Nanobody mutations against a YCII-related domain-containing protein

The target is a YCII-related domain-containing protein from Prochlorococcus.

Target sequence: MPFFVKTEIIKKEYLINNDLKRKIINEHIDWVKKLKKEGINIKSGFLVDELNRPGDGGLLILEMNNYRNALKIIKNDPMIKNDLVEWKLNEWVDPNKSI

Starting nanobody, numbered sequentially like the target: EVQLVESGGGVVQPGGSLRLSCAASGFTVSDIVMYWYRQAAGIERELIAAIIVKGYIYYVDSVKGRFTISRDNSENTMYLQMNSLRAEDTGLYYCARPDLSRGRYSTSKDRIWGQGTLVTVSS

This is the structural model for those sequences.
């Protein structure tokens, strides 16, 4: 089954204070836990630099049968529904599997 | 089809009040963040208020304490109660939500807008 990758960057120009941002991130964490309990192969995290500082990015990996169904799932992400991030959804293709 | 229709604008004296409505169709107002923007003549649209999915609310400092955003799921409508209106509040008021129709991409400026409703504060 294909893998899909959502990359995201928290919007820097937005009106969200640190308390509201924390609440949305916690809702995202709970949303991922719910999907895992429903049997969906999903992982989510954010990226850090060489000094373990949070960078300008997060990464979500999702196994799903096609792009349309992956998109339907990720559009329910609290990070997206609350407009906290700029994001992009792509299929991750392992070129070694086709050999 | 996703649509937003603003209403409730008009002419009011300084210190007066107006209630704006944003009627939504094609989605539920509590399922996505919703915004109020305003545009004075010759100026870019500015965000003034937001209500997120769980109901937490944000206001810019210039309207905080005077404006109240809310929503009513039974009417599928967002509201902006504007009190203690000032001349600088004059402008076109828009409701908006994020535009998620681009599929593979989302940028910070993709919005679905209503047509706007005019608010004029003058004596």
């Amino acid at each position: 089954m294909p893998f899909f990758v959502k990359t995201e960057i928290i919007k820097k120009e937005y009106l969200i204070n640190n308390d509201l941002k924390r609440k949305i991130i916690n809702e995202h964490i709970d949303w991922v836990k719910k999907l895992k309990k429903e049997g969906i192969n999903i992982k989510s995290g954010f990226l850090v630099d060489e000094l373990n500082r949070p960078g300008d990015g997060g990464l979500l990996i999702l196994e799903m049968n096609n792009y349309r169904n992956a998109l339907k799932i990720i559009k329910n992400d609290p990070m997206i529904k609350n407009d906290l991030v700029e994001w992009k959804l792509n299929e991750w293709v392992d070129p070694n599997k086709s050999i | 089809e996703v649509q937003l229709v603003e209403s409730g604008g008009g002419v009011v004296q300084p210190g007066g009040s107006l209630r704006l409505s944003c009627a939504a169709s094609g989605f539920t107002v509590s399922d996505i963040v919703m915004y109020w923007y305003r545009q004075a003549a010759g100026i870019e649209r500015e965000l003034i208020a937001a209500i997120i999915v769980k109901g937490y609310i944000y206001y810019v400092d210039s309207v905080k304490g005077r404006f109240t955003i809310s929503r009513d799921n039974s009417e599928n409508t967002m509201y902006l109660q504007m009190n203690s209106l000032r001349a600088e509040d004059t402008g076109l008021y828009y409701c908006a939500r994020p535009d998620l129709s681009r599929g593979r991409y989302s940028t910070s400026k993709d919005r679905i807008w209503g047509q706007g409703t005019l608010v004029t504060v003058s004596s």

All structures and binding effects described here are computed, and none has been measured.

The first mutant combines V33I and L100K, which are predicted to hurt binding relative to the starting design, the initial baseline. In CDR1, isoleucine keeps valine's backbone hydrogen bond with target K81 and its packing against N82 and D83. In CDR3, K100 gains a salt bridge to target D83, but loses leucine's contacts with target K75 and brings a positive charge near target K11. Those costs may outweigh the bridge, though V33I could also contribute. Neither mutation is kept.

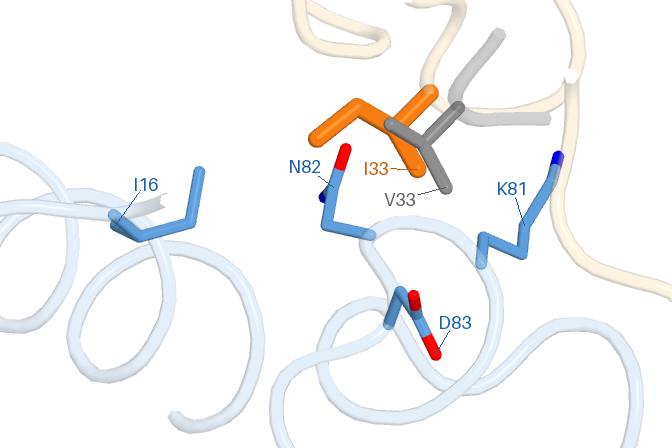
V33I beside target I16, K81, N82 and D83, with the old side chain in gray, the new one in orange and target residues in blue. Dashes in these pictures mark polar contacts in a single prediction; the text goes by what most predictions agree on, which may be fewer bonds.

If the binder is given V53W and G103A, it is expected to bind the target worse. In CDR2, tryptophan retains the backbone hydrogen bond to target N82, but its packing shifts from target K81 and N82 to P78 and K81. In CDR3, A103 adds packing against target Y67. The large ring may fit less well than valine, but the contacts show no clear cause. The baseline stands.

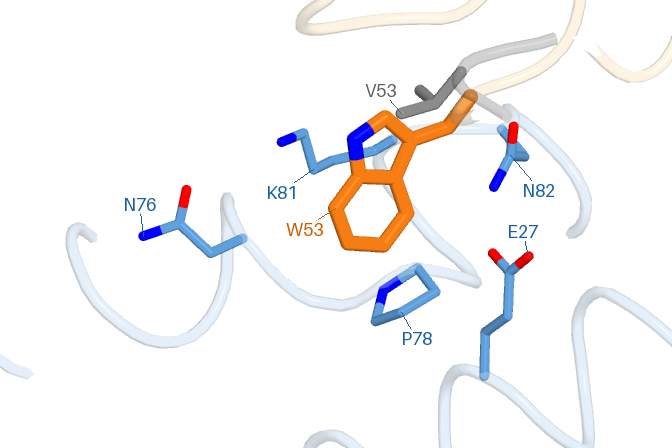
V53W with target E27, N76, P78, K81 and N82.

The mutant carrying Y58M and Y105H is predicted to bind more strongly than the baseline. In CDR2, Y58 rests against target L15, whereas methionine also reaches I16 and L20. A flexible, nonpolar chain plausibly follows this hydrophobic patch better than a rigid ring. In CDR3, H105 only grazes target W87 and K88, where tyrosine packed against K88. Binder Y56 also gains a hydrogen bond to target K23. The mutations' effects cannot be separated, and both enter the baseline.

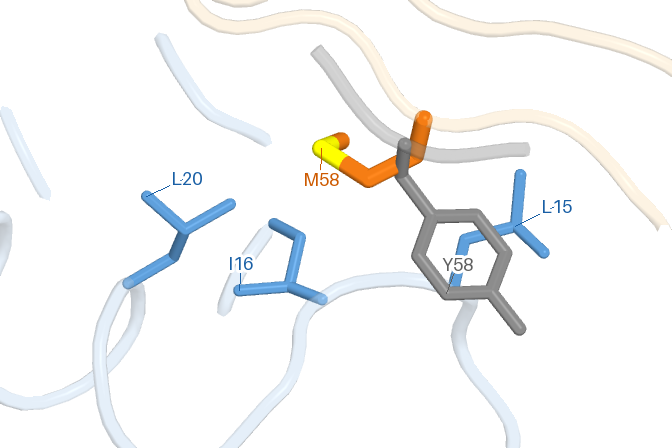
Y58M with target L15, I16 and L20.

Modelled together, K54G and S101M hurt binding. K54 in CDR2 lies against E27 on a target helix, an acidic neighbour that should suit lysine, and glycine gives up that contact. In CDR3, S101 only brushes target K75, and methionine finds no lasting partner. Removing the lysine is a plausible cause, although it is not tested alone. Both mutations are dropped.

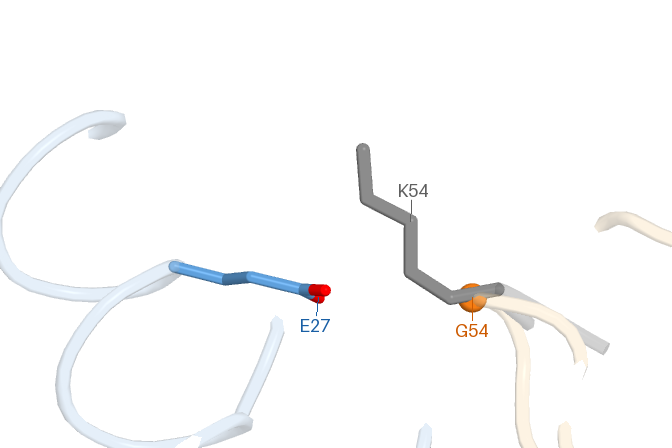
K54G with target E27.

Given I52Y alone, the binder is expected to bind the target better. In the baseline, this CDR2 isoleucine touches target I24; tyrosine instead spans target I16, L20 and N82. The larger ring appears to connect the hydrophobic patch with the N82 region that CDR1 also holds. Elsewhere, binder M58 picks up target N17, while binder Y56 loses its hydrogen bond to target K23 and binder S108 its packing against target E86. I52Y joins the baseline.

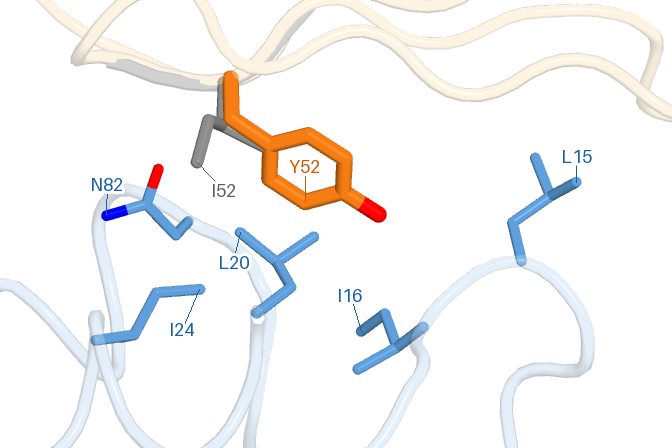
I52Y with target L15, I16, L20, I24 and N82.

The G103L and S108K mutant shows predicted binding on par with the baseline. Both positions lie in CDR3. Glycine's glancing contacts with target Y67, L71 and W87 give way to a backbone hydrogen bond from L103 to Y67, while K108 loses serine's packing against target K11. The gain and loss may cancel, or both may matter little. Neither mutation is carried forward.

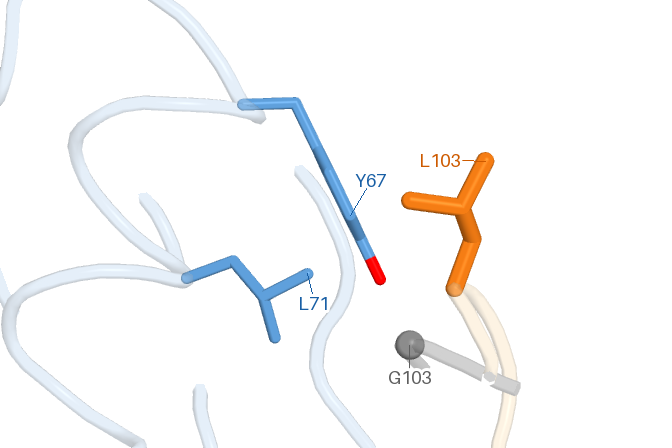
G103L with target Y67 and L71.

Binding is next computed for R104A, which neither helps nor hurts. This CDR3 arginine only skims target Y67, W87 and K88. Alanine sits against target K88 and L89 and forms a backbone hydrogen bond to Y67. The long, charged side chain therefore seems dispensable in this setting, but the baseline keeps R104.

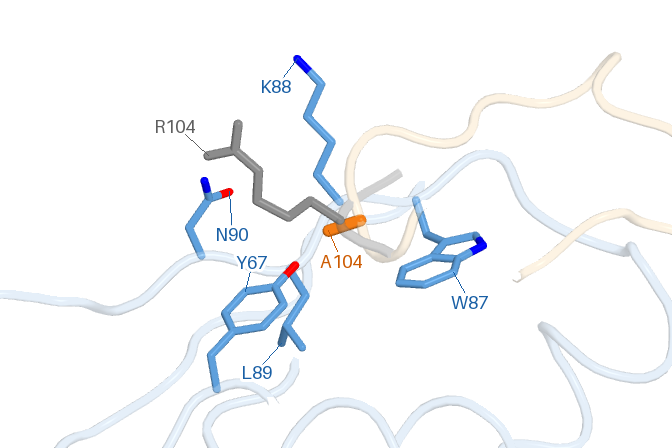
R104A with target Y67, W87, K88, L89 and N90.

If the binder receives I57T and R111N, it is predicted to bind better. Position 57 in CDR2 has no stable target contact before or after. In CDR3, R111 forms a salt bridge with target D83 but sits near the like-charged target K11, and asparagine engages neither. Binder H105 now hydrogen bonds to both of those residues. Binder R104 also settles against target K88, while binder L100 loses its backbone hydrogen bond to target K75. Removing arginine may relieve repulsion and make room for histidine, though an effect of I57T cannot be excluded. Both mutations pass into the baseline.

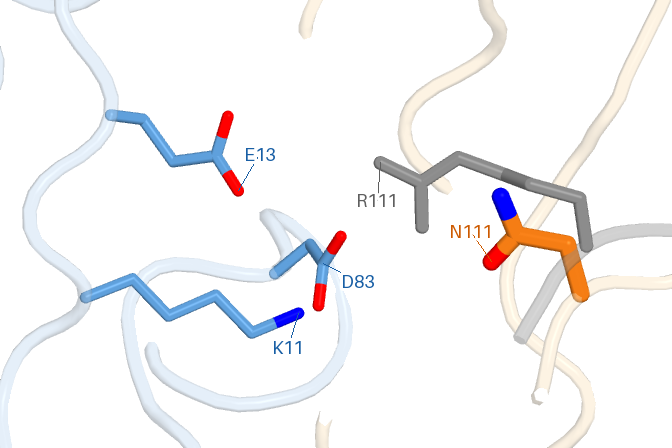
R111N with target K11, E13 and D83.

The V33N and Y59F mutant is expected to bind far more weakly than the baseline. N33 preserves the backbone hydrogen bond with target K81 and the packing against N82, but loses D83. Position 59 in CDR2 hardly meets target L15 with either ring. Binder Y52 gains contacts with target L15 and I24, while binder S106 loses its backbone hydrogen bond to target K11. A polar amide may be a poor substitute for closely packed valine, although Y59F could share the cost. The pair is discarded.

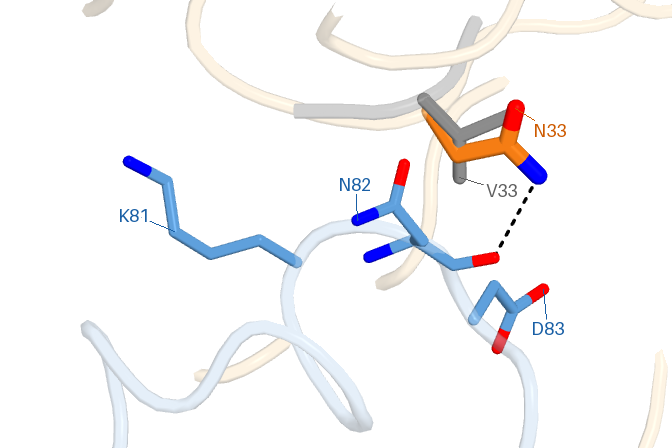
V33N with target K81, N82 and D83.

Evaluated as a pair, Y35T and V53K greatly hurt predicted binding. Y35 in CDR1 both packs against target D83 and hydrogen bonds to it, and the much shorter threonine does neither. K53 keeps the backbone hydrogen bond to target N82 but loses valine's packing against K81 and N82. The hydrogen bonds from binder H105 to target D83 and from binder S106 to target K11 also disappear. A new salt bridge between binder D31 and target K81 apparently cannot make up for so much, and the baseline is unchanged.

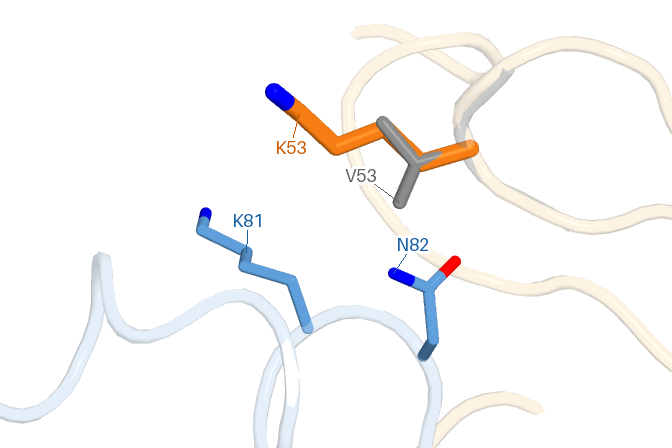
V53K with target K81 and N82.

With V33L and K54Y, the binder is expected to bind much worse. The mutated residues keep their partners, target K81, N82 and D83 for L33 and target E27 for Y54, so their own contacts do not explain the drop. Elsewhere, binder Y35 stops packing against target D83, and binder M58 trades target N17 and L20 for I16. Leucine's extra bulk may disturb its neighbours, and losing the positive charge beside target E27 may also matter. Neither mutation is retained.

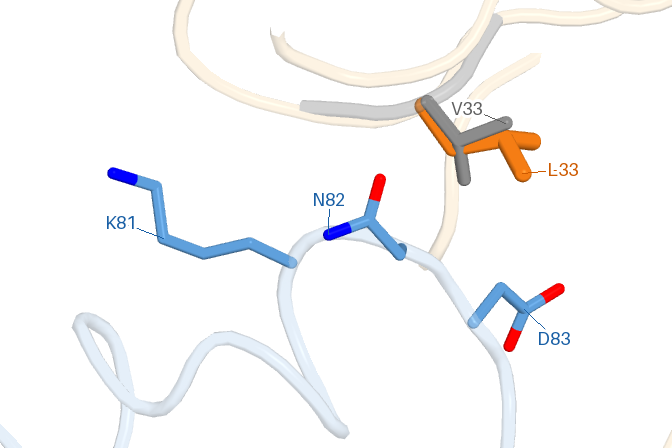
V33L with target K81, N82 and D83.

The I32L mutant is predicted to bind about as well as the baseline. Either side chain at this CDR1 position leans against target K81, suggesting that the contact is indifferent to where the nonpolar chain branches. The baseline keeps I32.

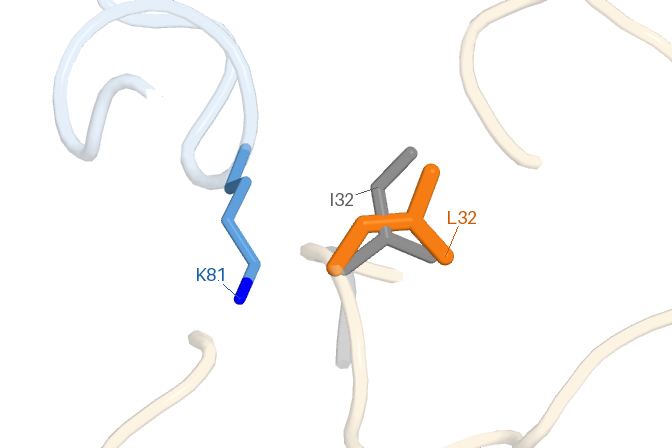
I32L with target K81.

When K54V and S101I are modelled, they hurt binding severely. V54 touches target K23 in place of E27, while I101, like serine, makes only passing contact with target L71 and K75. Binder S106 also loses its hydrogen bonds to target K11 and E86. The result again fits a preference for lysine beside target E27, although isoleucine might separately unsettle CDR3. Both mutations are left behind.

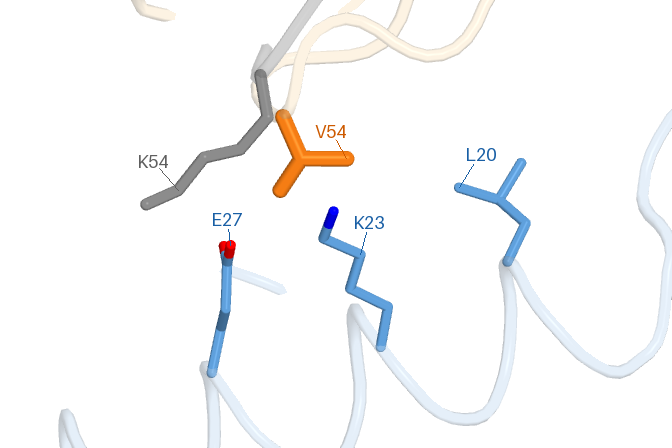
K54V with target L20, K23 and E27.

If V33L is paired with S101M, the binder is predicted to bind worse. Here L33 loses valine's packing against target D83, and M101 merely grazes target K75. As in the other V33L mutant, binder Y35 no longer packs against target D83 and binder M58 exchanges target L20 for I16. Binder R104 also loses target K88, while binder Y52 gains target L15 and I24. The recurring losses suggest that leucine fits poorly, though neither mutation is isolated. The baseline stays as it is.

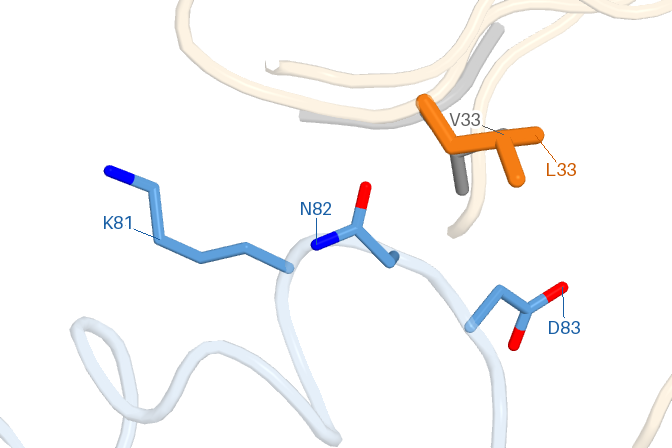
V33L alongside target K81, N82 and D83.

The H105F mutant is expected to show weaker binding than the baseline. Phenylalanine maintains the backbone hydrogen bond with W87 on the target strand, and packs against E86 in place of W87. Lacking histidine's ring nitrogens, however, it cannot hydrogen bond to target K11 and D83. Binder R104 also loses its packing against target K88, and binder S106 its hydrogen bonds to target K11 and E86. This single mutation suggests that histidine's polar contacts help position the surrounding loop. H105 is kept.

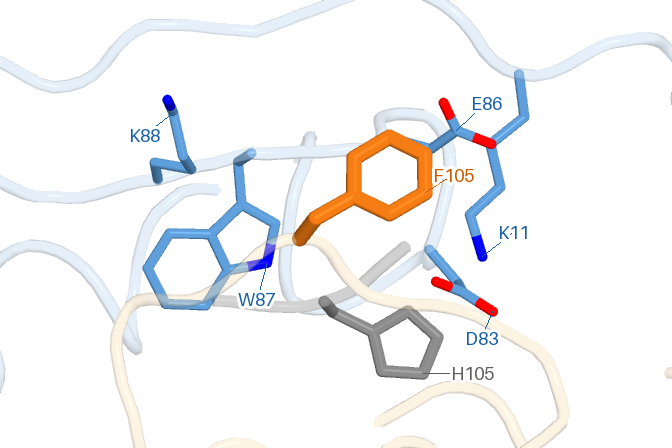
H105F with target K11, D83, E86, W87 and K88.

Binding is computed for Y35H and S106L, which together make no appreciable difference. H35 still packs against target D83 but lacks tyrosine's hydrogen bond. In CDR3, L106 gives up the hydrogen bonds to target K11 and E86, and binder H105 loses its bond to target D83. The contacts do not explain why these losses are tolerated, though packing at position 35 may matter more than hydrogen bonding. Neither mutation is adopted.

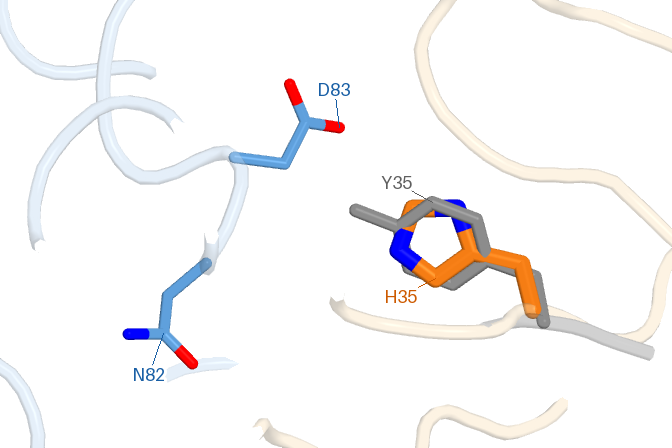
Y35H with target N82 and D83.

The best design overall carries I52Y, I57T, Y58M, Y105H and R111N. It is predicted to bind far better than the starting nanobody, and its interface is modelled with confidence.

Final sequence: EVQLVESGGGVVQPGGSLRLSCAASGFTVSDIVMYWYRQAAGIERELIAAIYVKGYTMYVDSVKGRFTISRDNSENTMYLQMNSLRAEDTGLYYCARPDLSRGRHSTSKDNIWGQGTLVTVSS

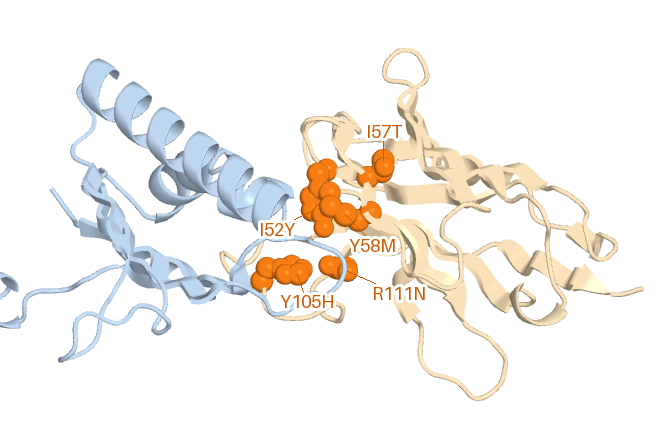
The final complex, with the target in pale blue, the binder in pale orange and the side chains that differ from the start as orange spheres.

The predictions favor a binder that fits closely around target K81, N82 and D83, using I32, V33, Y35, V53 and P98. Binder position 32 accepts leucine, but compact valines appear best at 33 and 53, along with a ring at 35 that reaches target D83. Larger or polar residues at 33 and 53, and threonine at 35, look worth avoiding, although all that evidence comes from paired mutations.

At the target's hydrophobic L15, I16 and L20 patch, the predictions favor broad coverage from CDR2, with tyrosine at 52 and probably flexible methionine at 58, supported by Y56. Binder K54 seems worth keeping beside target E27, since every paired mutant that replaces it is predicted to bind worse.

In CDR3, the favored design rests nonpolar L100 against target K75, I80 and W87, and pairs the backbones of G103 and H105 with the target strand at L89 and W87. Binder position 105 does better with histidine, which can hydrogen bond to target K11 and D83, than with phenylalanine, while 104 and 106 appear more tolerant. Near target K11, the predictions lean toward neutral side chains and away from lysine at binder position 100 or arginine at 111, even when these offer a salt bridge to target D83.